Side-chain edits in a minibinder against a Bacteroidales DUF4595 protein

A face of beta strands and an adjoining loop form the surface that a 63-residue helical minibinder covers on its target, a DUF4595 domain-containing protein from Bacteroidales. Every structure and every effect on binding described here comes from computation, not experiment.

Target sequence: MKLYTLCLLLLIASQSCVAQKNKKTTTMKTTERFDVQYYKSIIKKKNSYEGATSAQYVERNGTETYVSFNEDGFVLQEIKPFAYEMIVKNYYKNCILKSKGKLLCHSSVKIGIWCEYDKQGNLIKETDEDKKFEKLRLKPINILRWLEKEGYIDRKTGKGQEKFVKEGDEPNIDIYFWLSTRAEGSKTIPAGWSIDITEHGMCTTHSFNAETGEYLGNTTQVVYE

Starting binder: MKDFLALLKFLYLLFPEIFRQSREELLEFIKLLAEKEGEDFTEEQFQEILEKIISYVSKVESK

Modelled complex:
Amino acid sequence: MKLYTLCLLLLIASQSCVAQKNKKTTTMKTTERFDVQYYKSIIKKKNSYEGATSAQYVERNGTETYVSFNEDGFVLQEIKPFAYEMIVKNYYKNCILKSKGKLLCHSSVKIGIWCEYDKQGNLIKETDEDKKFEKLRLKPINILRWLEKEGYIDRKTGKGQEKFVKEGDEPNIDIYFWLSTRAEGSKTIPAGWSIDITEHGMCTTHSFNAETGEYLGNTTQVVYE
Amino acid sequence: MKDFLALLKFLYLLFPEIFRQSREELLEFIKLLAEKEGEDFTEEQFQEILEKIISYVSKVESK
């Protein structure tokens, strides 16, 4: 009797937490601003070229950082220690946050919640980029698990994290994703993942049907450079 | 362009017969696919893509 009552209370509390967790904590207005003077000083310090408008560096806490002063605003990209994702932030010239979101490591594949703001800092668009994976057998986490199984990454040690400052002895990893596409005629191209592993002058491409989970095989090509 | 070349390699595993057509037929397929994917390549870029994918297929199949 007491144990059954306790299980019911835990279930109610669990649903309450999930409901609060599922409520978006994205604020309707951002107070986030780009620190022009801070990043300008970093760009100056990190470059011998006095006209430089960007920098790639590693912060004291181990975060890999890319910053760029562009014609129409500013870009900040960060990879935190042990993370297999990139945080991307774009800002207007008035220093107000324009957009933010995440990319899967080693890719241009958007993941998670992406937010867009107007020049007054009001939220104008929120996109759940994870929705495109909802019905697929293979999601970004499955690709990370495959990379870990094959020994290319280790989420416990940070092995194989994406780096802006290249190291010559690590494999180069590139990850690609496509939604299903109707080809000309009767052919349908399934949603898919491909992973390029470049090492020792060879590039091996591994491909997956993201809908079924099937490993489609690999091809290997010599890299002439 | 890098993403588009990766898509062509993915298609080779699924539909290798497309890549055994004539250069003209393969180029036509590449252009139609690029349109569907929203890519805006120049003619010079299309020729580069064509040469790269023909070279890729040749090397893969020579093994």
């Amino acid at each position: 009797m007491k144990l059954y009552t306790l299980c019911l209370l835990l279930l109610i509390a669990s649903q309450s937490c999930v409901a609060q967790k599922n409520k978006k904590t994205t604020t309707m207005k951002t107070t986030e601003r780009f620190d022009v003077q801070y990043y300008k000083s970093i760009i100056k310090k990190k470059n011998s070229y006095e006209g430089a408008t960007s920098a790639q560096y590693v912060e004291r806490n181990g975060t890999e950082t890319y910053v760029s002063f562009n014609e129409d605003g500013f870009v900040l990209q960060e990879i935190k220690p042990f993370a297999y994702e990139m945080i991307v932030k774009n800002y207007y010239k008035n220093c107000i946050l324009k957009s933010k979101g995440k990319l899967l490591c080693h890719s241009s594949v958007k993941i998670g919640i992406w937010c867009e703001y107007d020049k007054q800092g009001n939220l104008i668009k929120e996109t759940d980029e994870d929705k495109k994976f909802e019905k697929l057998r293979l999601k970004p986490i499955n690709i990370l698990r495959w990379l870990e199984k094959e020994g290319y990454i280790d989420r416990k040690t940070g092995k194989g994290q994406e780096k802006f400052v290249k190291e010559g002895d690590e494999p180069n990893i590139d990850i690609y994703f496509w939604l299903s596409t109707r080809a000309e005629g009767s052919k349908t191209i399934p949603a898919g993942w491909s992973i390029d592993i470049t090492e020792h002058g060879m590039c091996t491409t591994h491909s997956f049907n993201a809908e079924t989970g099937e490993y489609l095989g690999n091809t290997t090509q010599v890299v002439y450079e | 362009m890098k993403d588009f070349l990766a898509l062509l390699k993915f298609l080779y595993l699924l539909f290798p017969e497309i890549f055994r057509q004539s250069r003209e037929e393969l180029l036509e397929f590449i252009k139609l696919l690029a349109e569907k994917e929203g890519e805006d390549f120049t003619e010079e870029q299309f020729q580069e893509i064509l040469e790269k994918i023909i070279s890729y297929v040749s090397k893969v199949e020579s093994k």

In what follows, residues numbered up to 63 are the binder's and those above 100 are the target's. Each round edits the reference, the best design so far, and is judged against it.

Round 1 combines E17W and K36E. Binder Glu17 forms a salt bridge with target Lys187, and Lys36 hydrogen-bonds to the backbone of Arg182. Is the prediction a gain, a loss or a wash?

Result: A large loss. The variant cannot be placed reliably on the target, so no contacts show which edit is responsible. Both are dropped.

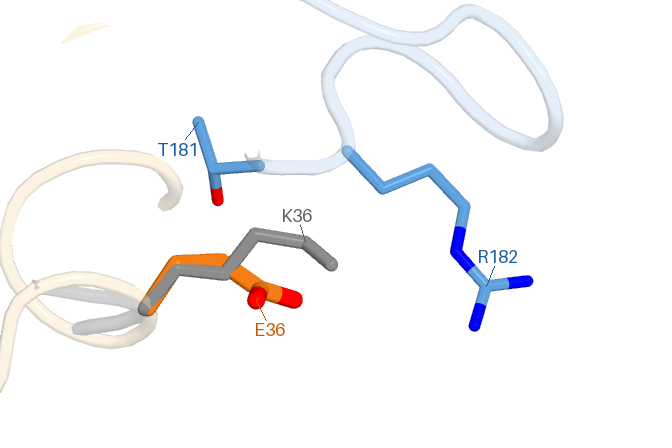
K36E near target Thr181 and Arg182, with the old side chain gray, the new one orange and target residues blue. Each close-up shows one of several predicted models, with close polar atoms joined by dashes; the text follows the consensus of the predictions, so the two can differ.

Round 2 makes L7A and F15N. Binder Leu7 rests against target Trp178, and Phe15 against Lys187. What happens to predicted affinity?

Result: It falls sharply, and no dependable complex emerges. Removing two hydrophobic side chains plausibly costs too much packing, though their shares cannot be separated. The start remains the reference.

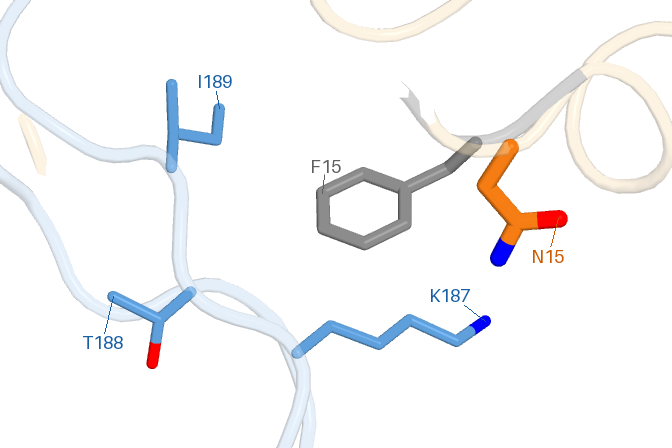
F15N beside target Lys187, Thr188 and Ile189.

Round 3 pairs L7M with I18V, where Leu7 contacts target Trp178 and Ile18 contacts Lys187. Should this variant be expected to bind worse?

Result: No, about the same, so the reference stands. Met7 reaches Trp178, Thr181 and Ile189, while Val18 only grazes Lys187, and the salt bridges from Lys2 and Glu17 disappear. Added packing may offset the losses.

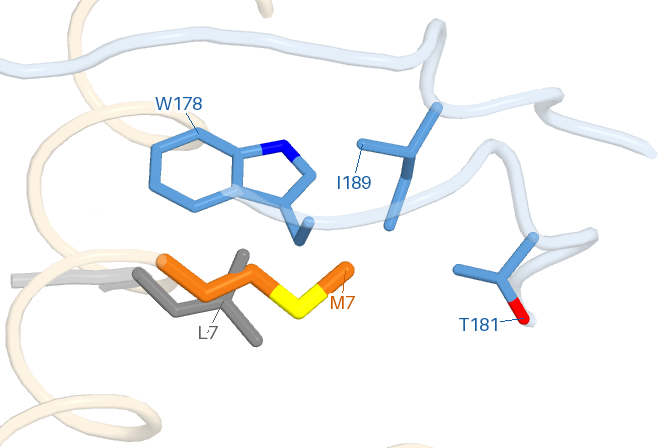
L7M among target Trp178, Thr181 and Ile189.

Round 4 tries K36E alone, replacing the lysine that bonds to the target's Arg182 backbone. Does the modelled binder hold on as well as before?

Result: Yes, just as well, though the edit is not kept. Glu36 hardly reaches Thr181 and Arg182, so the hydrogen bond seems dispensable. This points to E17W, alone or in combination, as the trouble in round 1.

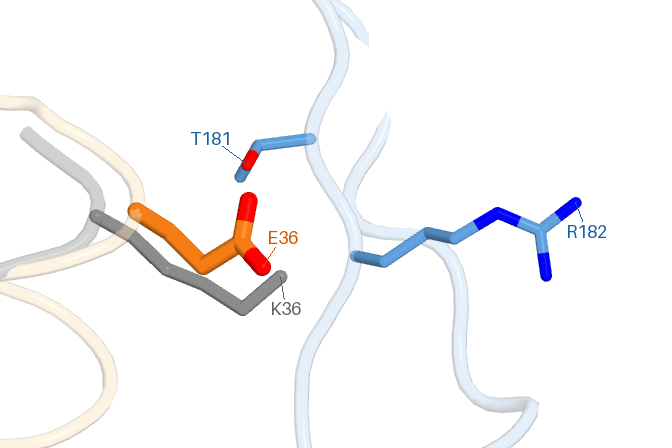
K36E beside target Thr181 and Arg182.

Round 5 introduces K59Q in the fourth helix, where Lys59 only brushes target Gln221. What is the computed binding outcome?

Result: An improvement, and K59Q joins the reference. Gln59 lies against Gln221 and hydrogen-bonds to the backbone of Val222, probably anchoring the helix to that strand.

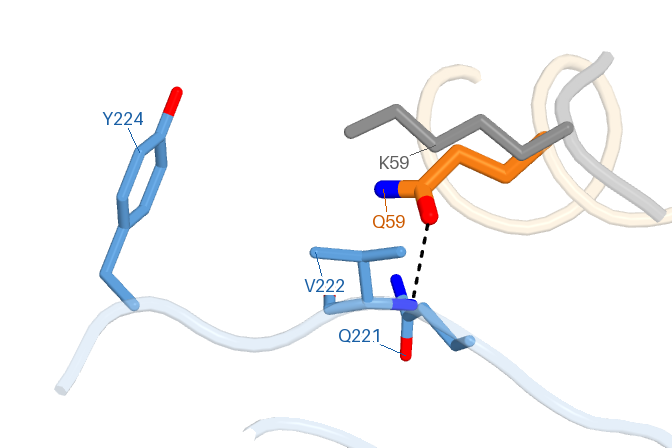
K59Q near target Gln221, Val222 and Tyr224.

Round 6 makes A6Y in the first helix, where Ala6 sits against target Tyr176 and Trp178. Gain, loss or wash for predicted binding?

Result: A large loss, and alanine stays. No trustworthy bound structure is found; a tyrosine ring probably has no room against those two aromatic residues.

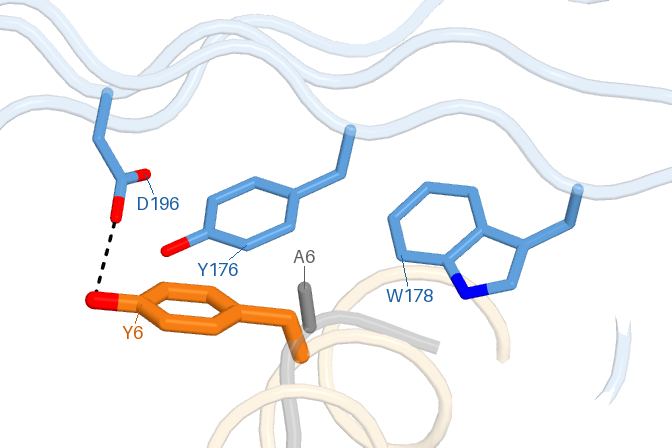
A6Y near target Tyr176, Trp178 and Asp196.

Round 7 brings F15Y and L32A. Phe15, in a binder loop, leans on target Lys187, and Leu32 in the third helix skims Glu184. How does predicted affinity respond?

Result: It rises, and both edits are kept. Tyr15 retains the Lys187 contact and adds a hydrogen bond to the Thr188 backbone. Ala32 settles against Glu184 and Phe29 against Ala183, although Glu17 loses its salt bridge. The new bond, a closer fit to the target loop, or both may be responsible.

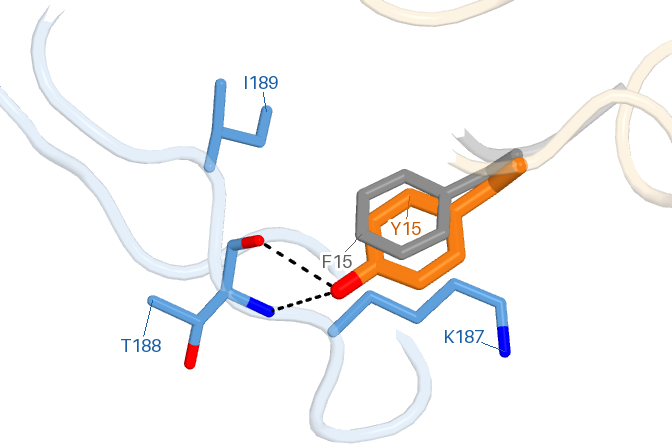
F15Y beside target Lys187, Thr188 and Ile189.

Round 8 combines L13N and V60S. Leu13 lightly touches target Ser207, Leu216, Gly217 and Thr219, while Val60 rests on Thr219. Is binding expected to be worse than the reference's?

Result: Yes, far worse, and neither edit stays. Asn13 hydrogen-bonds to Ser207 and Thr219, but Ser60 nearly leaves Thr219 and binder Tyr56 loses its bond to it. The new bonds may not repay the cost of stripping water from polar groups and giving up nonpolar contact.

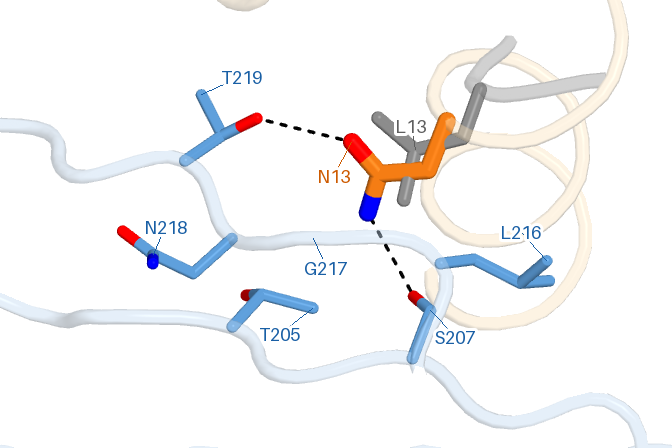
L13N near target Ser207, Leu216, Gly217 and Thr219.

Round 9 pairs L7M with Q59E. Leu7 contacts target Trp178, and Gln59 bonds to the Val222 backbone. Is the variant predicted to hold on as well as before?

Result: Yes, just as well, leaving the reference unchanged. Met7 touches Trp178 and Ile189, and Glu59 keeps the backbone bond. Glutamate and glutamine can both accept a hydrogen bond, which a lysine side chain cannot, and that may be what matters here.

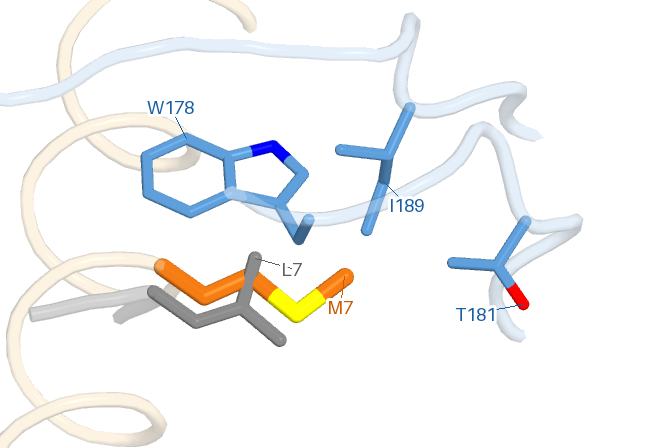
L7M beside target Trp178, Thr181 and Ile189.

Round 10 tries A6L, replacing the alanine that faces target Tyr176 and Trp178. What is the predicted binding outcome?

Result: A large reduction, so the edit is dropped. Leu6 contacts only Tyr176, and despite some new contacts elsewhere, Gln59 loses its bond to Val222. As with tyrosine, bulk is the likely problem, here apparently shifting the binder.

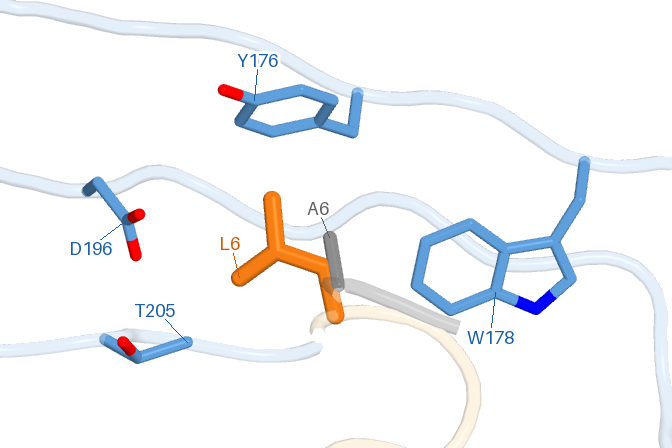
A6L near target Tyr176, Trp178, Asp196 and Thr205.

Round 11 makes L13V and K63Q. Leu13 sits loosely by target Leu216 and its neighbours, and the terminal Lys63 has no lasting target contact. Is the prediction a gain, a loss or a wash?

Result: A gain, and both are carried forward. Val13 fits against Leu216, and Gln63 hydrogen-bonds to the Thr220 backbone. Either the compact hydrophobic contact or the added tether could account for it.

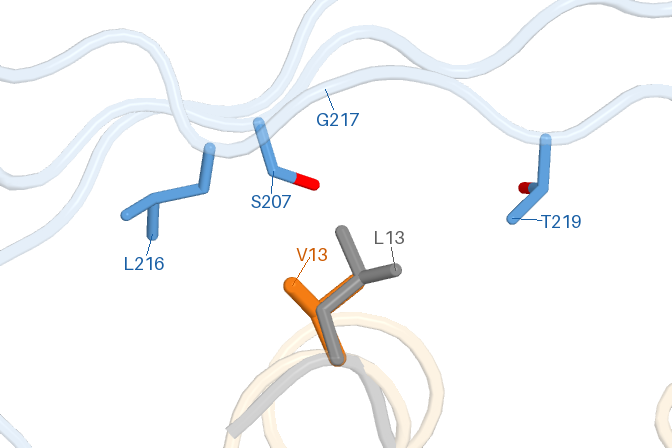
L13V near target Ser207, Leu216, Gly217 and Thr219.

Round 12 introduces D3S and L14N. Asp3 hydrogen-bonds to target Ser108 and touches Tyr176, while Leu14 covers Ile189 and Pro190. What happens to computed affinity?

Result: It falls, and the reference stands. Ser3 keeps the Tyr176 contact but loses the bond, and Asn14 only grazes Pro190 and Leu216. An amide probably suits this nonpolar patch poorly, though either edit may contribute.

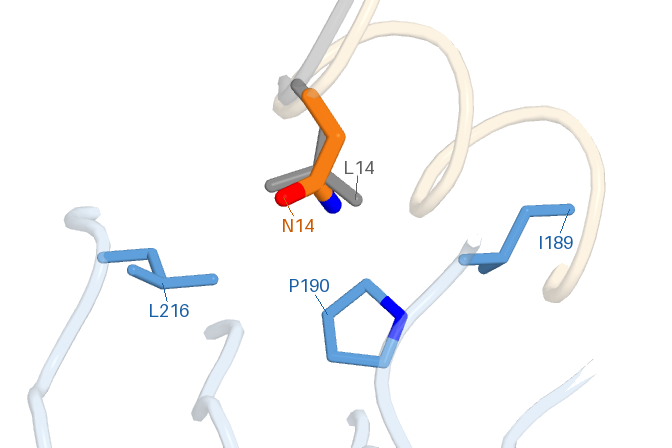
L14N near target Ile189, Pro190 and Leu216.

Round 13 combines L11A and F29Y. Leu11 rests on target Ile189, and Phe29 on Ala183 and Glu184. Should we expect weaker binding?

Result: No, it is predicted to bind better, and both edits enter the reference. Ala11 still meets Ile189, and Tyr29 lies against Ala183 and Ser186. Leu7 gains Thr181 and Ile189, and Leu33 gains Ala183, while Ile18 and Lys36 lose contacts. The pair may let the target loop nestle between the first and third helices.

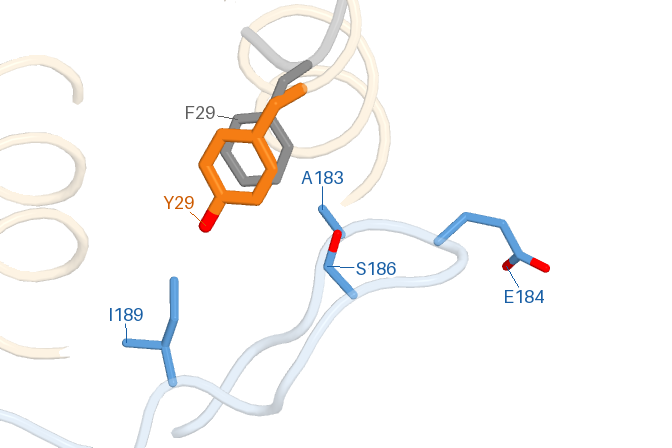
F29Y near target Ala183, Glu184, Ser186 and Ile189.

Round 14 makes Y15F. Tyr15 touches target Lys187 and Thr188 and bonds to the latter's backbone. Does the modelled binder hold on as well as before?

Result: Yes, just as well, and the reference keeps tyrosine. Phe15 lies against Lys187, Thr188 and Ile189 without the bond. The ring seems to matter more than the hydroxyl, which cautions against crediting that bond for round 7.

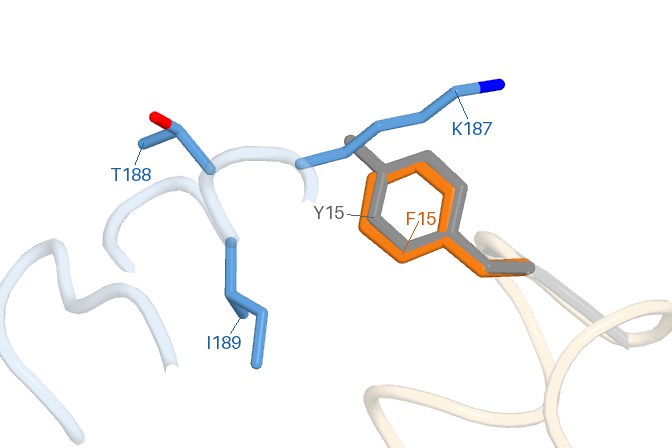
Y15F beside target Lys187, Thr188 and Ile189.

Round 15 pairs K2M with E17L. Lys2 leans on target Tyr176, and in this reference Glu17 again forms its salt bridge with Lys187. What is the computed binding outcome?

Result: A large reduction, with no reliable placement on the target, and both edits are dropped. As in round 1, a hydrophobic residue replaces Glu17, but neither round isolates that change. Since rounds 3 and 7 tolerate losing the salt bridge, that contact alone does not explain the result.

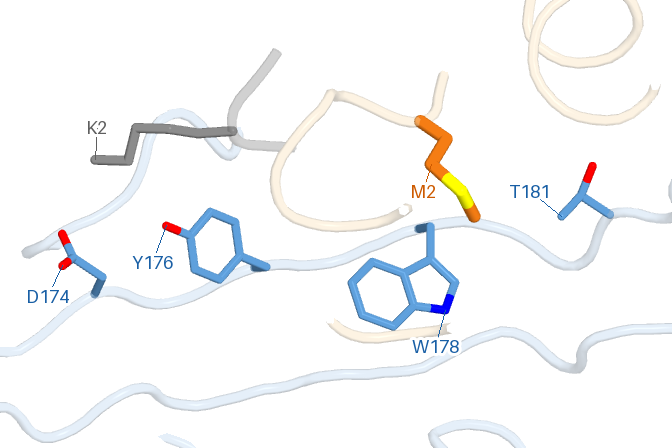
K2M near target Asp174, Tyr176, Trp178 and Thr181, with the variant laid onto the earlier design's pose.

Round 16 makes D3I and Q59Y. Asp3 bonds to target Ser108 and touches Tyr176, and Gln59 bonds to the Val222 backbone. Gain, loss or wash for predicted binding?

Result: A wash, so neither is kept. Ile3 retains only Tyr176, while Tyr59 keeps the backbone bond and lies against Gln221 and Val222. That packing may balance the bonds lost from positions 3 and 63.

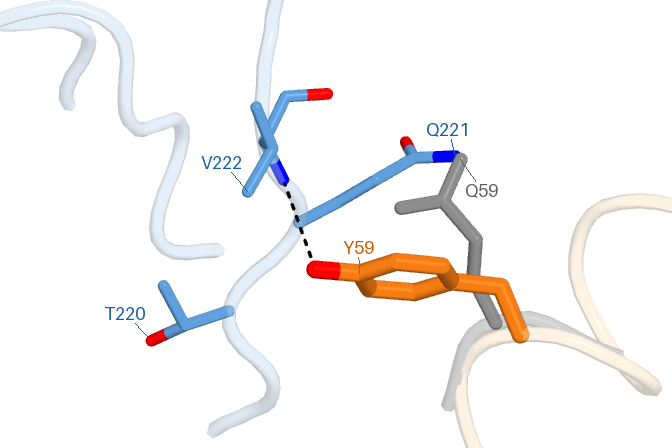
Q59Y beside target Thr220, Gln221 and Val222.

The best design overall is that of round 13, predicted to bind far better than the start. It carries L11A, L13V, F15Y, F29Y, L32A, K59Q and K63Q.

Final binder: MKDFLALLKFAYVLYPEIFRQSREELLEYIKALAEKEGEDFTEEQFQEILEKIISYVSQVESQ

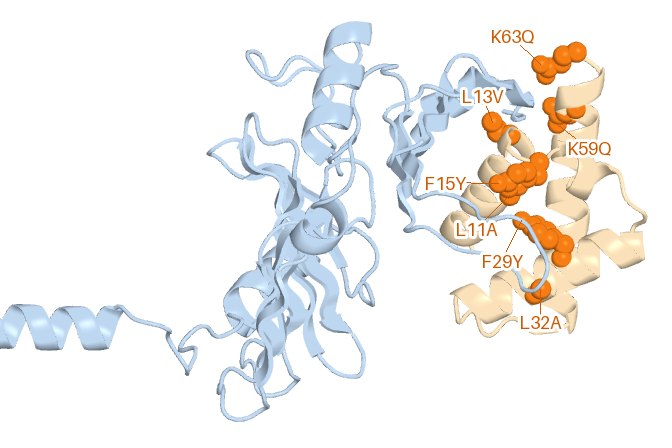
The final complex, with the target pale blue, the binder pale orange and side chains that differ from the start as orange spheres.

For this target, the predictions favor a closely fitting, nonpolar first helix. Phe10, never edited, sits at its centre among target Trp178, Ile189, Pro190 and Leu216. Around it they favor alanine at 6, leucine or methionine at 7 and, on the evidence of paired edits, alanine at 11, valine at 13 and leucine at 14.

Against the target loop, they favor either phenylalanine or tyrosine at 15, with Tyr29 and Ala32 also supported in pairs. Along the strand from Thr219 to Val222, they favor a side chain at 59 that can hydrogen-bond to the backbone, accompanied in the best design by Tyr56, Val60 and Gln63.

The clearest thing to avoid is bulk at 6. Paired edits also warn against trimming Leu7 to alanine, placing small polar residues at 13, 14, 15 or 60, and exchanging the charges at 2 and 17 for hydrophobic groups.